# Reshaping a nanobody against a dCMP deaminase family protein

The starting design is a 114-residue nanobody, modelled against a dCMP deaminase family protein. All structures and binding effects here are computed predictions, not experimental findings.

Target sequence: MSEKWDRRFLALAEHIAQWSKDPSTKTGAVIVDHNNRVVSVGYNGFPRGVEDTVERLENREVKYKIIVHCERNALLFAHASVEGCRLYTWPFMSCATCAAMVIQAGITEVVAPFSDNPRWIADFDLAKKLFFEARVRVRLLS

Starting nanobody: DVQLQESGGGLVQAGGSLRLSCAASGSVSDFLPMGWWRQAPGKEREFVARIFNNGVIKLADSVKGRFTISIDSAENTLALQMNRLKPEDTAVYYCFANGLLTYWGQGTQVTVSS

This is the structural model for those sequences.
């Protein structure tokens, strides 16, 4: 896989992330097949039809319970099987819960910018362990 | 398990220099990206520097032009050269390494006096 294509799809994921209304963390996901065709995209947000009120978005307790992560949206909105596809995420890799779902969907490779954020490092380490056990290739780019 | 050992911390006057080293229990080339974070009293950990296996280096804006990160292949260590130190650089400096999991050292104290 060429670094040129990785940079293109990470840039697309970053663009998709900007559609998120989350005031603190905006995330984006792009799923691509082996021919570099985009199968699906997603950003973190409330479910379709649920109001994006400022009260909900600024209430961390409520937001955390109802927001759908970018990976989950990308998987749920795919109109074709994602078996054997690659997943690009921005600005960091999947959490462990999303990693479990990514594995079950049949994704075989995940690509994201490297992040060593101490707040999330334990969750990212668990996600990496899950991916390793499931033989999902993890590529964290500079 | 990867074990990381920091050394080189201490007390230094403002304007001085220190060189931190981080030794790994295996080859440092196997644990890239590696780098440094620091934590001052009462503050959250702050990114300092990171080096990737492809040679890319990332530095925090607050240390650009003053700090240099490198791999010493002969000594099998990660190094942080800290020049023109300021009191605000006072912190515990942690080495990190990226293998299957993320590994952290125990930290080394750097104190910069005026």
């Amino acid at each position: 896989m060429s670094e040129k294509w990785d940079r293109r799809f990470l840039a697309l994921a970053e663009h998709i992330a900007q559609w998120s209304k989350d005031p603190s963390t905006k995330t984006g996901a792009v799923i691509v097949d082996h021919n570099n065709r985009v199968v699906s995209v997603g950003y973190n947000g409330f479910p379709r039809g649920v109001e994006d009120t400022v009260e909900r978005l600024e209430n961390r307790e409520v937001k955390y319970k109802i927001i759908v992560h970018c990976e989950r949206n990308a998987l749920l909105f795919a109109h074709a099987s994602v078996e054997g596809c690659r997943l690009y995420t921005w600005p960091f890799m999947s959490c462990a819960t999303c990693a479990a779902m990514v594995i079950q969907a049949g994704i075989t490779e995940v690509v994201a910018p490297f992040s060593d954020n101490p707040r999330w490092i334990a969750d990212f380490d668990l996600a990496k362990k899950l991916f390793f056990e499931a033989r999902v290739r993890v590529r964290l780019l500079s | 398990d990867v074990q990381l050992q920091e050394s080189g911390g201490g007390l230094v006057q403002a304007g001085g220099s220190l060189r931190l080293s981080c030794a790994a229990s295996g080859s440092v080339s196997d644990f890239l990206p590696m780098g440094w974070w620091r934590q001052a009293p009462g503050k959250e950990r702050e990114f300092v520097a990171r080096i990737f296996n492809n040679g890319v280096i990332k530095l925090a804006d607050s240390v650009k032009g003053r700090f240099t990160i490198s791999i010493d292949s002969a000594e099998n260590t990660l190094a942080l050269q800290m020049n023109r130190l300021k009191p605000e650089d006072t912190a515990v400096y942690y080495c990190f390494a990226n293998g299957l999991l993320t590994y952290w050292g125990q930290g080394t104290q750097v104190t910069v006096s005026s």

Numbering runs sequentially along each chain, without an antibody scheme. The nanobody sits on the target's C-terminal region. Its P33, R50, F52, F96 and N98 surround target F114 in an exposed loop, while framework residues W37 and R45 lie further along that loop. CDR2 meets the target's last residue, S142, and CDR3 rests on a helix carrying I121, D125, K128, K129 and F132.

Each variant is compared with the working design, the best so far, which is initially the starting nanobody.

## 1. What does R50N do?

Predicted binding is about the same, and the starting design stays. In CDR2, R50 packs against target F114 and forms a salt bridge with target D116. Asparagine keeps the packing but cannot supply the charge. The pose shifts: binder P33 leaves F114, and hydrogen bonds from W37 and N54 disappear. Meanwhile, binder W37 reaches target I121 and binder F47 meets F114 and D116, which may offset the losses.

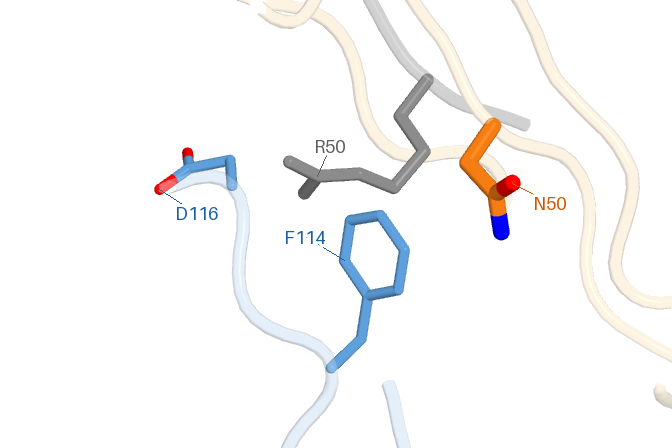
R50N beside target F114 and D116, with the old side chain gray, the new one orange and target residues blue. Here and below, any dashes link polar atoms that lie close in one sampled model; the text follows the consensus of the predictions, so the two can differ.

## 2. How does R50K/N54S/V56Y fare?

The modelled interface deteriorates. These CDR2 replacements change the partner of target D116 and shorten or enlarge residues touching target S142. Lysine keeps the positive charge, but tyrosine needs much more room than valine. No reliable pose emerges, and the replacements cannot be judged separately.

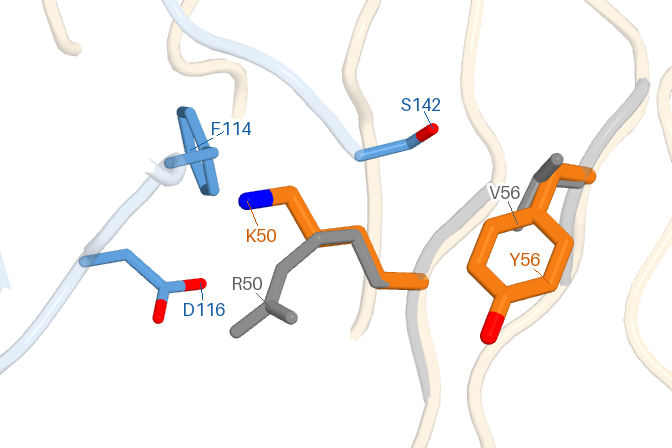
R50K and V56Y laid onto the earlier pose, near target F114, D116 and S142.

## 3. What happens with F96W?

This variant is predicted to bind more weakly. F96 in CDR3 lies against target F114 and D116. Tryptophan is also aromatic, but its larger ring may not fit among the present neighbors. The variant's placement is too uncertain to check this.

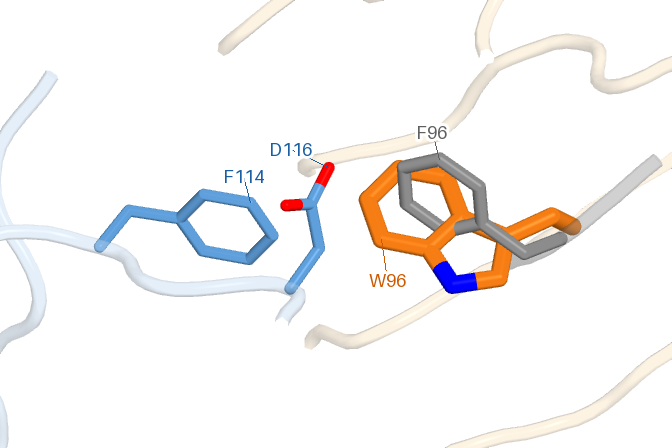
F96W with target F114 and D116.

## 4. What is the effect of V56S?

The replacement is predicted to destabilize the complex, leaving no dependable pose. V56 in CDR2 rests against target S142. Serine is smaller and polar, so it may remove useful packing around the end of the target chain.

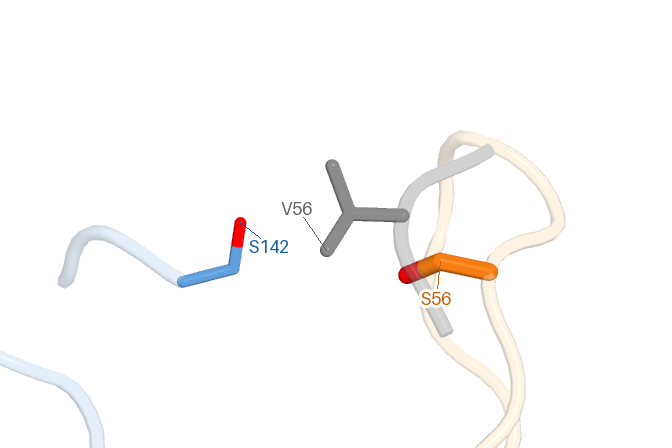
V56S next to target S142.

## 5. How does N54D compare?

The modelled interface is essentially unchanged, and the replacement is not kept. Both asparagine and the similarly shaped aspartate hydrogen-bond to target S142 from CDR2. The added negative charge appears to be tolerated without bringing any benefit.

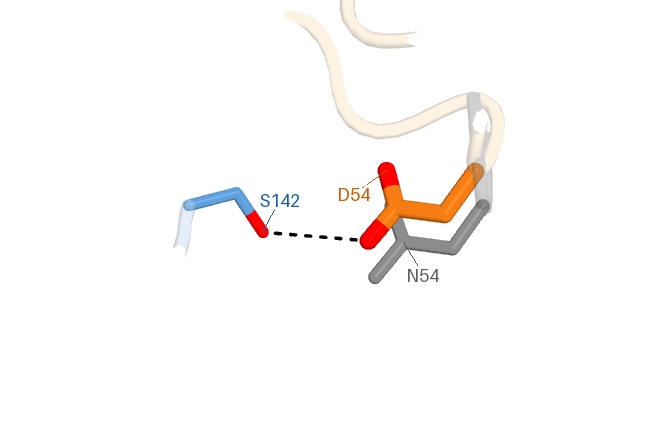
N54D next to target S142.

## 6. What does F52R do?

Weaker binding is predicted. The CDR2 ring of F52 lies against both target F114 and S142. Arginine substitutes a flexible, charged chain that probably covers this surface less well, although the model cannot place the variant with confidence.

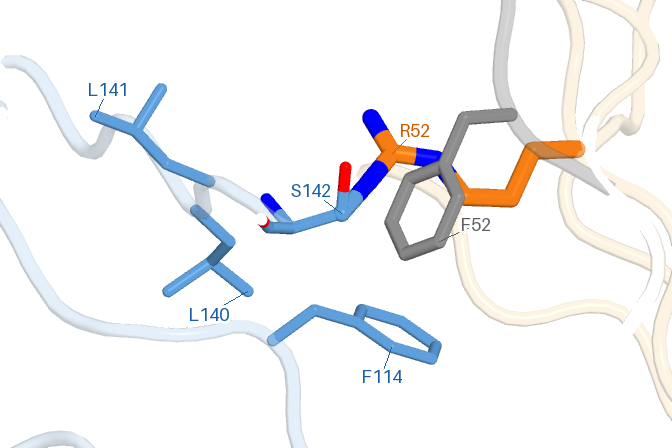
F52R among target F114, L140, L141 and S142.

## 7. What follows from T102D?

The modelled interface deteriorates, and the pose becomes uncertain. T102 in CDR3 touches target I121 and hydrogen-bonds to target D125 through both backbone and side chain. Aspartate removes the hydroxyl donor and brings a negative charge toward another, a plausible source of repulsion.

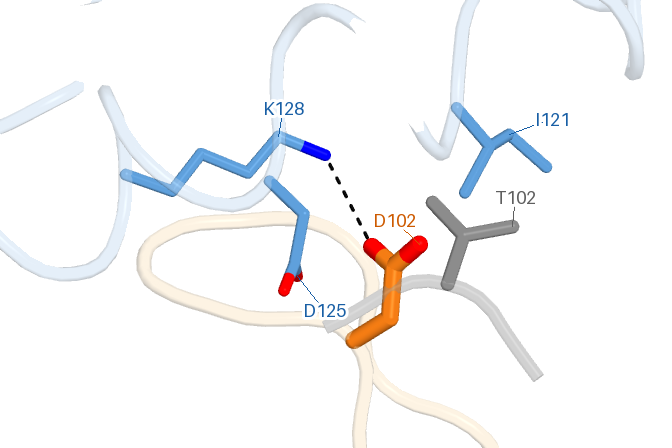
T102D near target I121, D125 and K128.

## 8. How does F52L/F96H/L100F fare?

Together these replacements are predicted to destabilize the complex. Beside target F114, one binder phenylalanine becomes aliphatic and another becomes a smaller, more polar ring. CDR3 position 100, which touches target F132, grows bulkier. With no trustworthy pose, the loss cannot be traced to one site.

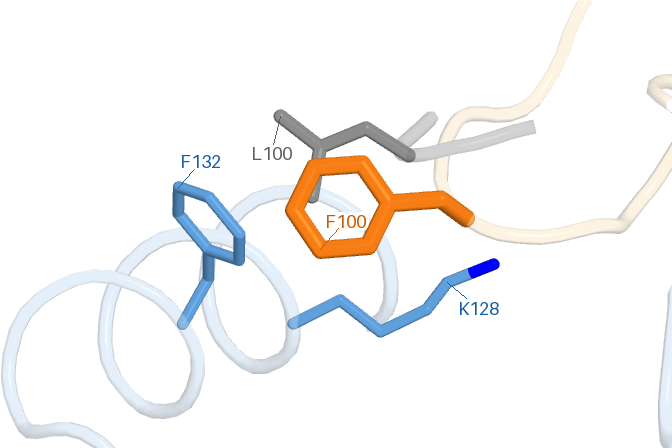
L100F laid onto the earlier pose, near target K128 and F132.

## 9. What happens with P33G?

The variant is predicted to bind more weakly and has no well-defined placement. P33 in CDR1 touches target F114. Glycine removes the side chain and gives the backbone far more freedom, which may leave the loop too loose.

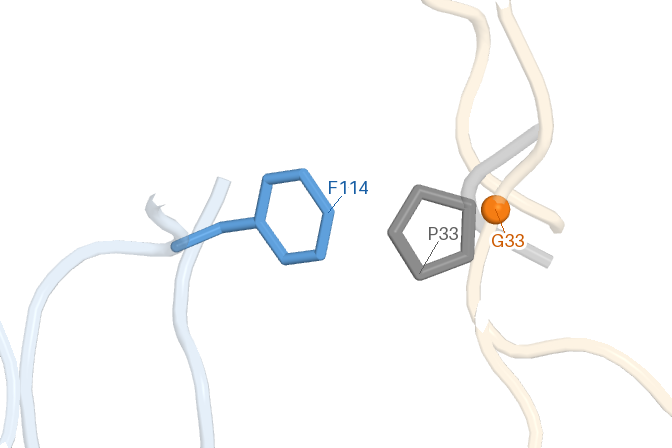
P33G beside target F114.

## 10. What is the effect of F52I/F96G/N98Q?

The modelled interface deteriorates. Two binder rings that meet target F114 are removed, and N98 in CDR3, which touches F114 and hydrogen-bonds to target K128, is lengthened. Lost aromatic packing is a reasonable suspect, but the pose is unreliable and no replacement is isolated.

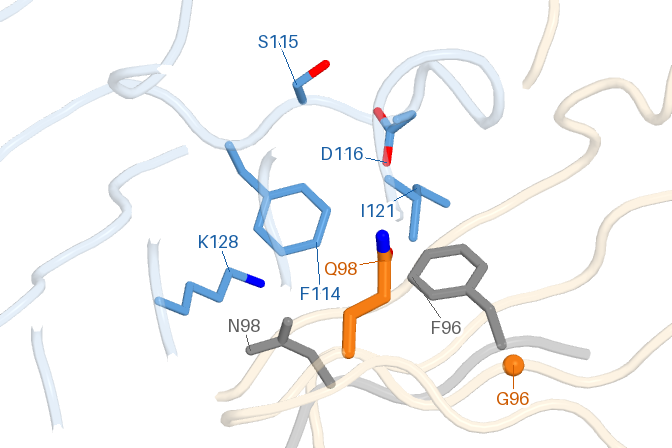
N98Q and F96G near target F114, S115, D116, I121 and K128.

## 11. How does P33Q/R50K/L101N compare?

Binding is expected to weaken, and the model settles on no convincing pose. Two replacements alter neighbors of target F114. The third puts a polar amide in place of CDR3's L101, which lies against target D125 and K129. Any of them could contribute.

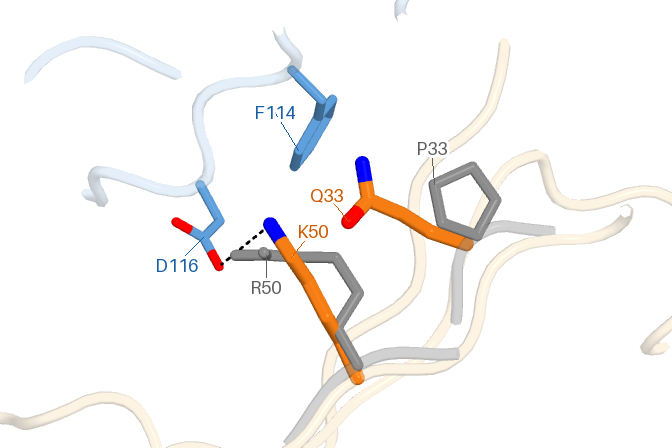
R50K and P33Q with target F114 and D116.

## 12. What does L32N do?

The modelled interface improves greatly, and this becomes the working design. Neither leucine nor asparagine makes a steady target contact from this CDR1 position, so the contacts do not explain the gain. An indirect effect on the loop's shape is possible.

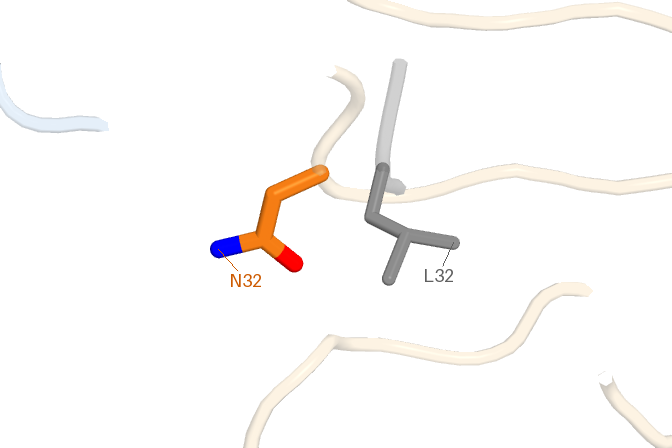
L32N, with no target residue close enough to be drawn.

## 13. What follows from N98D?

Added to L32N, it is predicted to weaken binding and is not kept. Binder residue 98 still touches target F114, and its hydrogen bond to target K128 becomes a salt bridge. That looks favorable, so the contacts alone do not account for the result. The cost of partly burying a charge may outweigh the pairing here.

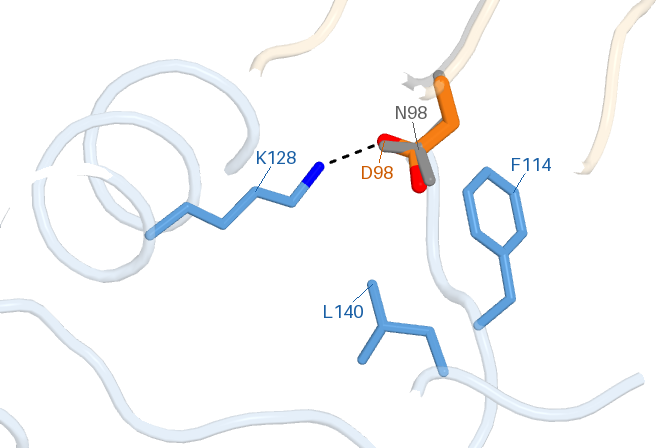
N98D with target F114, K128 and L140.

## 14. How does F96W fare alongside L32N?

The modelled interface deteriorates. Tryptophan keeps the contact with target F114 but loses the one with target D116, and binder W37 loses its hydrogen bond to D116. The larger ring seems to disturb the arrangement around that aspartate, which is also the partner of binder R50.

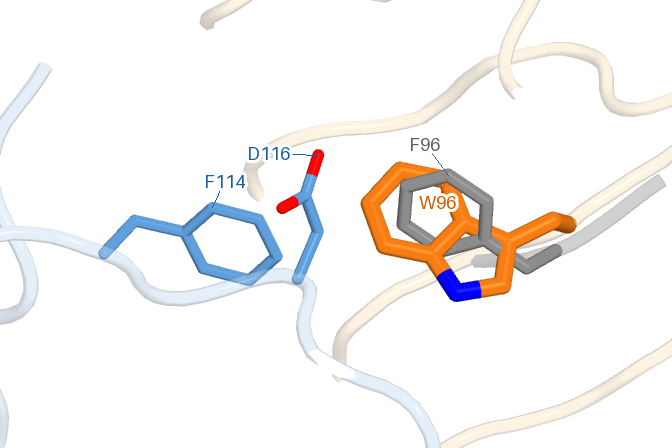
F96W beside target F114 and D116.

## 15. What happens with F52L?

This variant is predicted to bind far more weakly, with no reliable pose. Leucine is hydrophobic but lacks the flat ring that lies against target F114 and S142. Taken with F52R, this suggests that the position needs aromatic shape as well as nonpolar character.

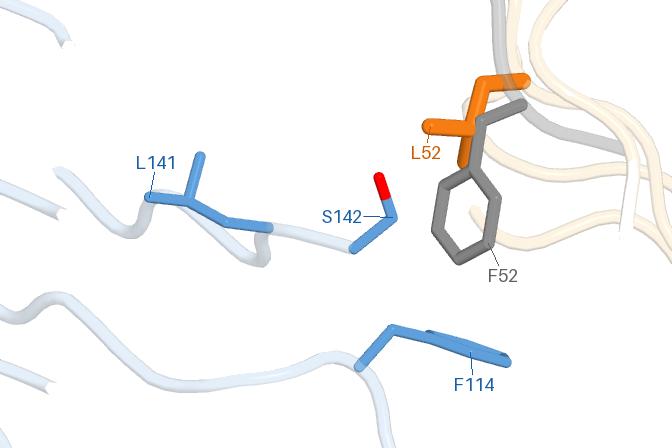
F52L among target F114, L141 and S142.

## 16. What is the effect of S29D/P33V/V56T?

The combination is predicted to destabilize the complex, so the L32N design stays. CDR1 position 29 has no steady target contact before or after, while V33 and T56 keep their contacts with target F114 and S142, respectively. New hydrogen bonds even appear, from binder N32 to the backbone of target L140 and from the backbones of binder G99 and L100 to target K128. These contacts leave the decline unexplained.

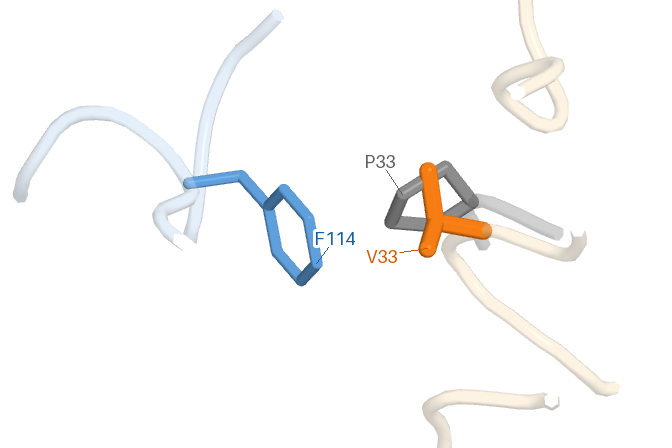
P33V beside target F114.

## 17. How does R50N/F96W/N98D compare?

This variant is predicted to bind more tightly and becomes the working design, retaining L32N. N50 and W96 both lie against target F114 and give up their contacts with target D116. D98 leaves F114, touches target L140 and forms a salt bridge with target K128.

Elsewhere, binder W37 and F47 gain packing on F114, and W37 reaches target I121. The W37 hydrogen bond to D116 is lost, as is the packing of binder P33 on F114 and of binder L101 on target D125.

None of these replacements helped alone where it was tried, so the gain belongs to the set. Perhaps shortening residue 50 makes room for tryptophan and lets the binder settle differently around F114.

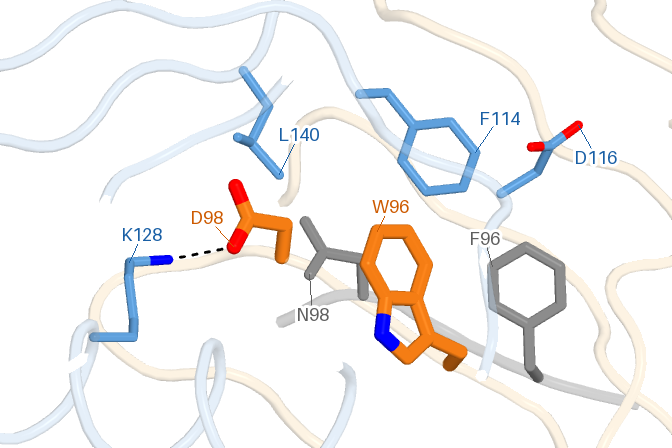
N98D and F96W with target F114, D116, K128 and L140.

## 18. What does P33A do?

The modelled interface improves, and the replacement is carried forward. By now P33 only grazes target F114 and L140, and alanine makes no steady contact. The gains lie elsewhere: binder N32 hydrogen-bonds to the backbone of L140, N54 to target S142, and the L101 backbone to target K128.

Removing proline may let CDR1 adjust. That is not sufficient in every setting, since glycine and the combinations containing glutamine or valine fared worse in earlier designs.

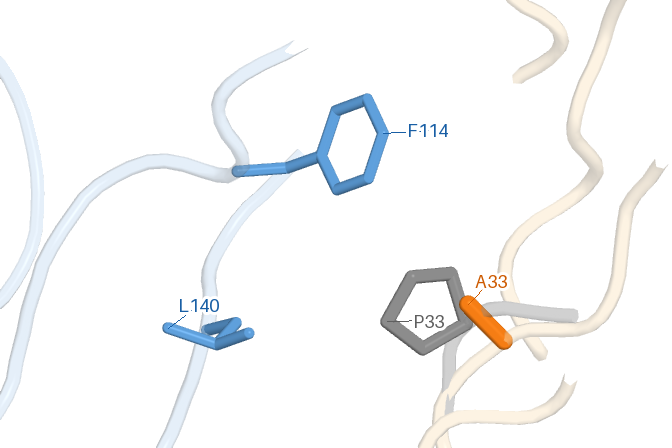
P33A near target F114 and L140.

## The resulting design and what the target asks for

The best design carries L32N/P33A/R50N/F96W/N98D. It has a confidently modelled interface and is predicted to bind far more tightly than the start.

Final nanobody: DVQLQESGGGLVQAGGSLRLSCAASGSVSDFNAMGWWRQAPGKEREFVANIFNNGVIKLADSVKGRFTISIDSAENTLALQMNRLKPEDTAVYYCWADGLLTYWGQGTQVTVSS

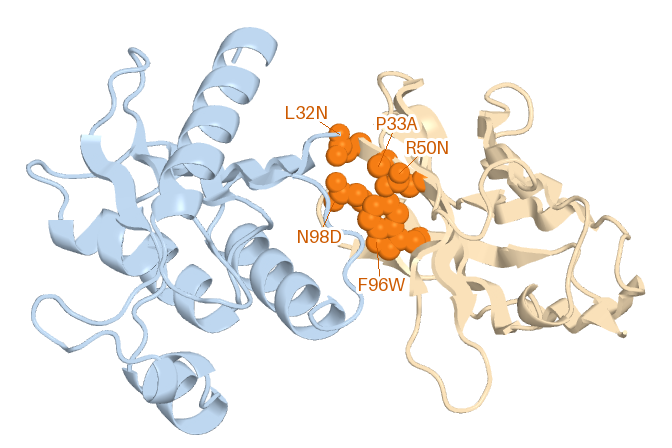
The whole final complex, with the target pale blue, the binder pale orange and side chains that differ from the start as orange spheres.

The predictions favor an aromatic enclosure for target F114, built from binder W37, F47, F52 and W96, with N50 alongside. Phenylalanine at 52 is the clearest requirement. The salt bridge to target D116 appears dispensable, and W96 and D98 are favored only as a set with N50.

Along the target helix, the favored design pairs binder D98 with K128, which also hydrogen-bonds to the CDR3 backbone. Binder L100 and L101 cover F132, while T102 and W104 hydrogen-bond to D125. At the target's tail, the predictions favor valine at binder position 56 and accept asparagine or aspartate at 54. Asparagine at 32 and alanine at 33 suit CDR1, with N32 reaching the backbone of target L140.

The predictions argue against leucine or arginine at binder position 52, serine at 56, glycine at 33 and aspartate at 102, facing target D125. They also caution against judging a replacement by its new contacts alone, because the same side chain can help or hurt depending on its neighbors.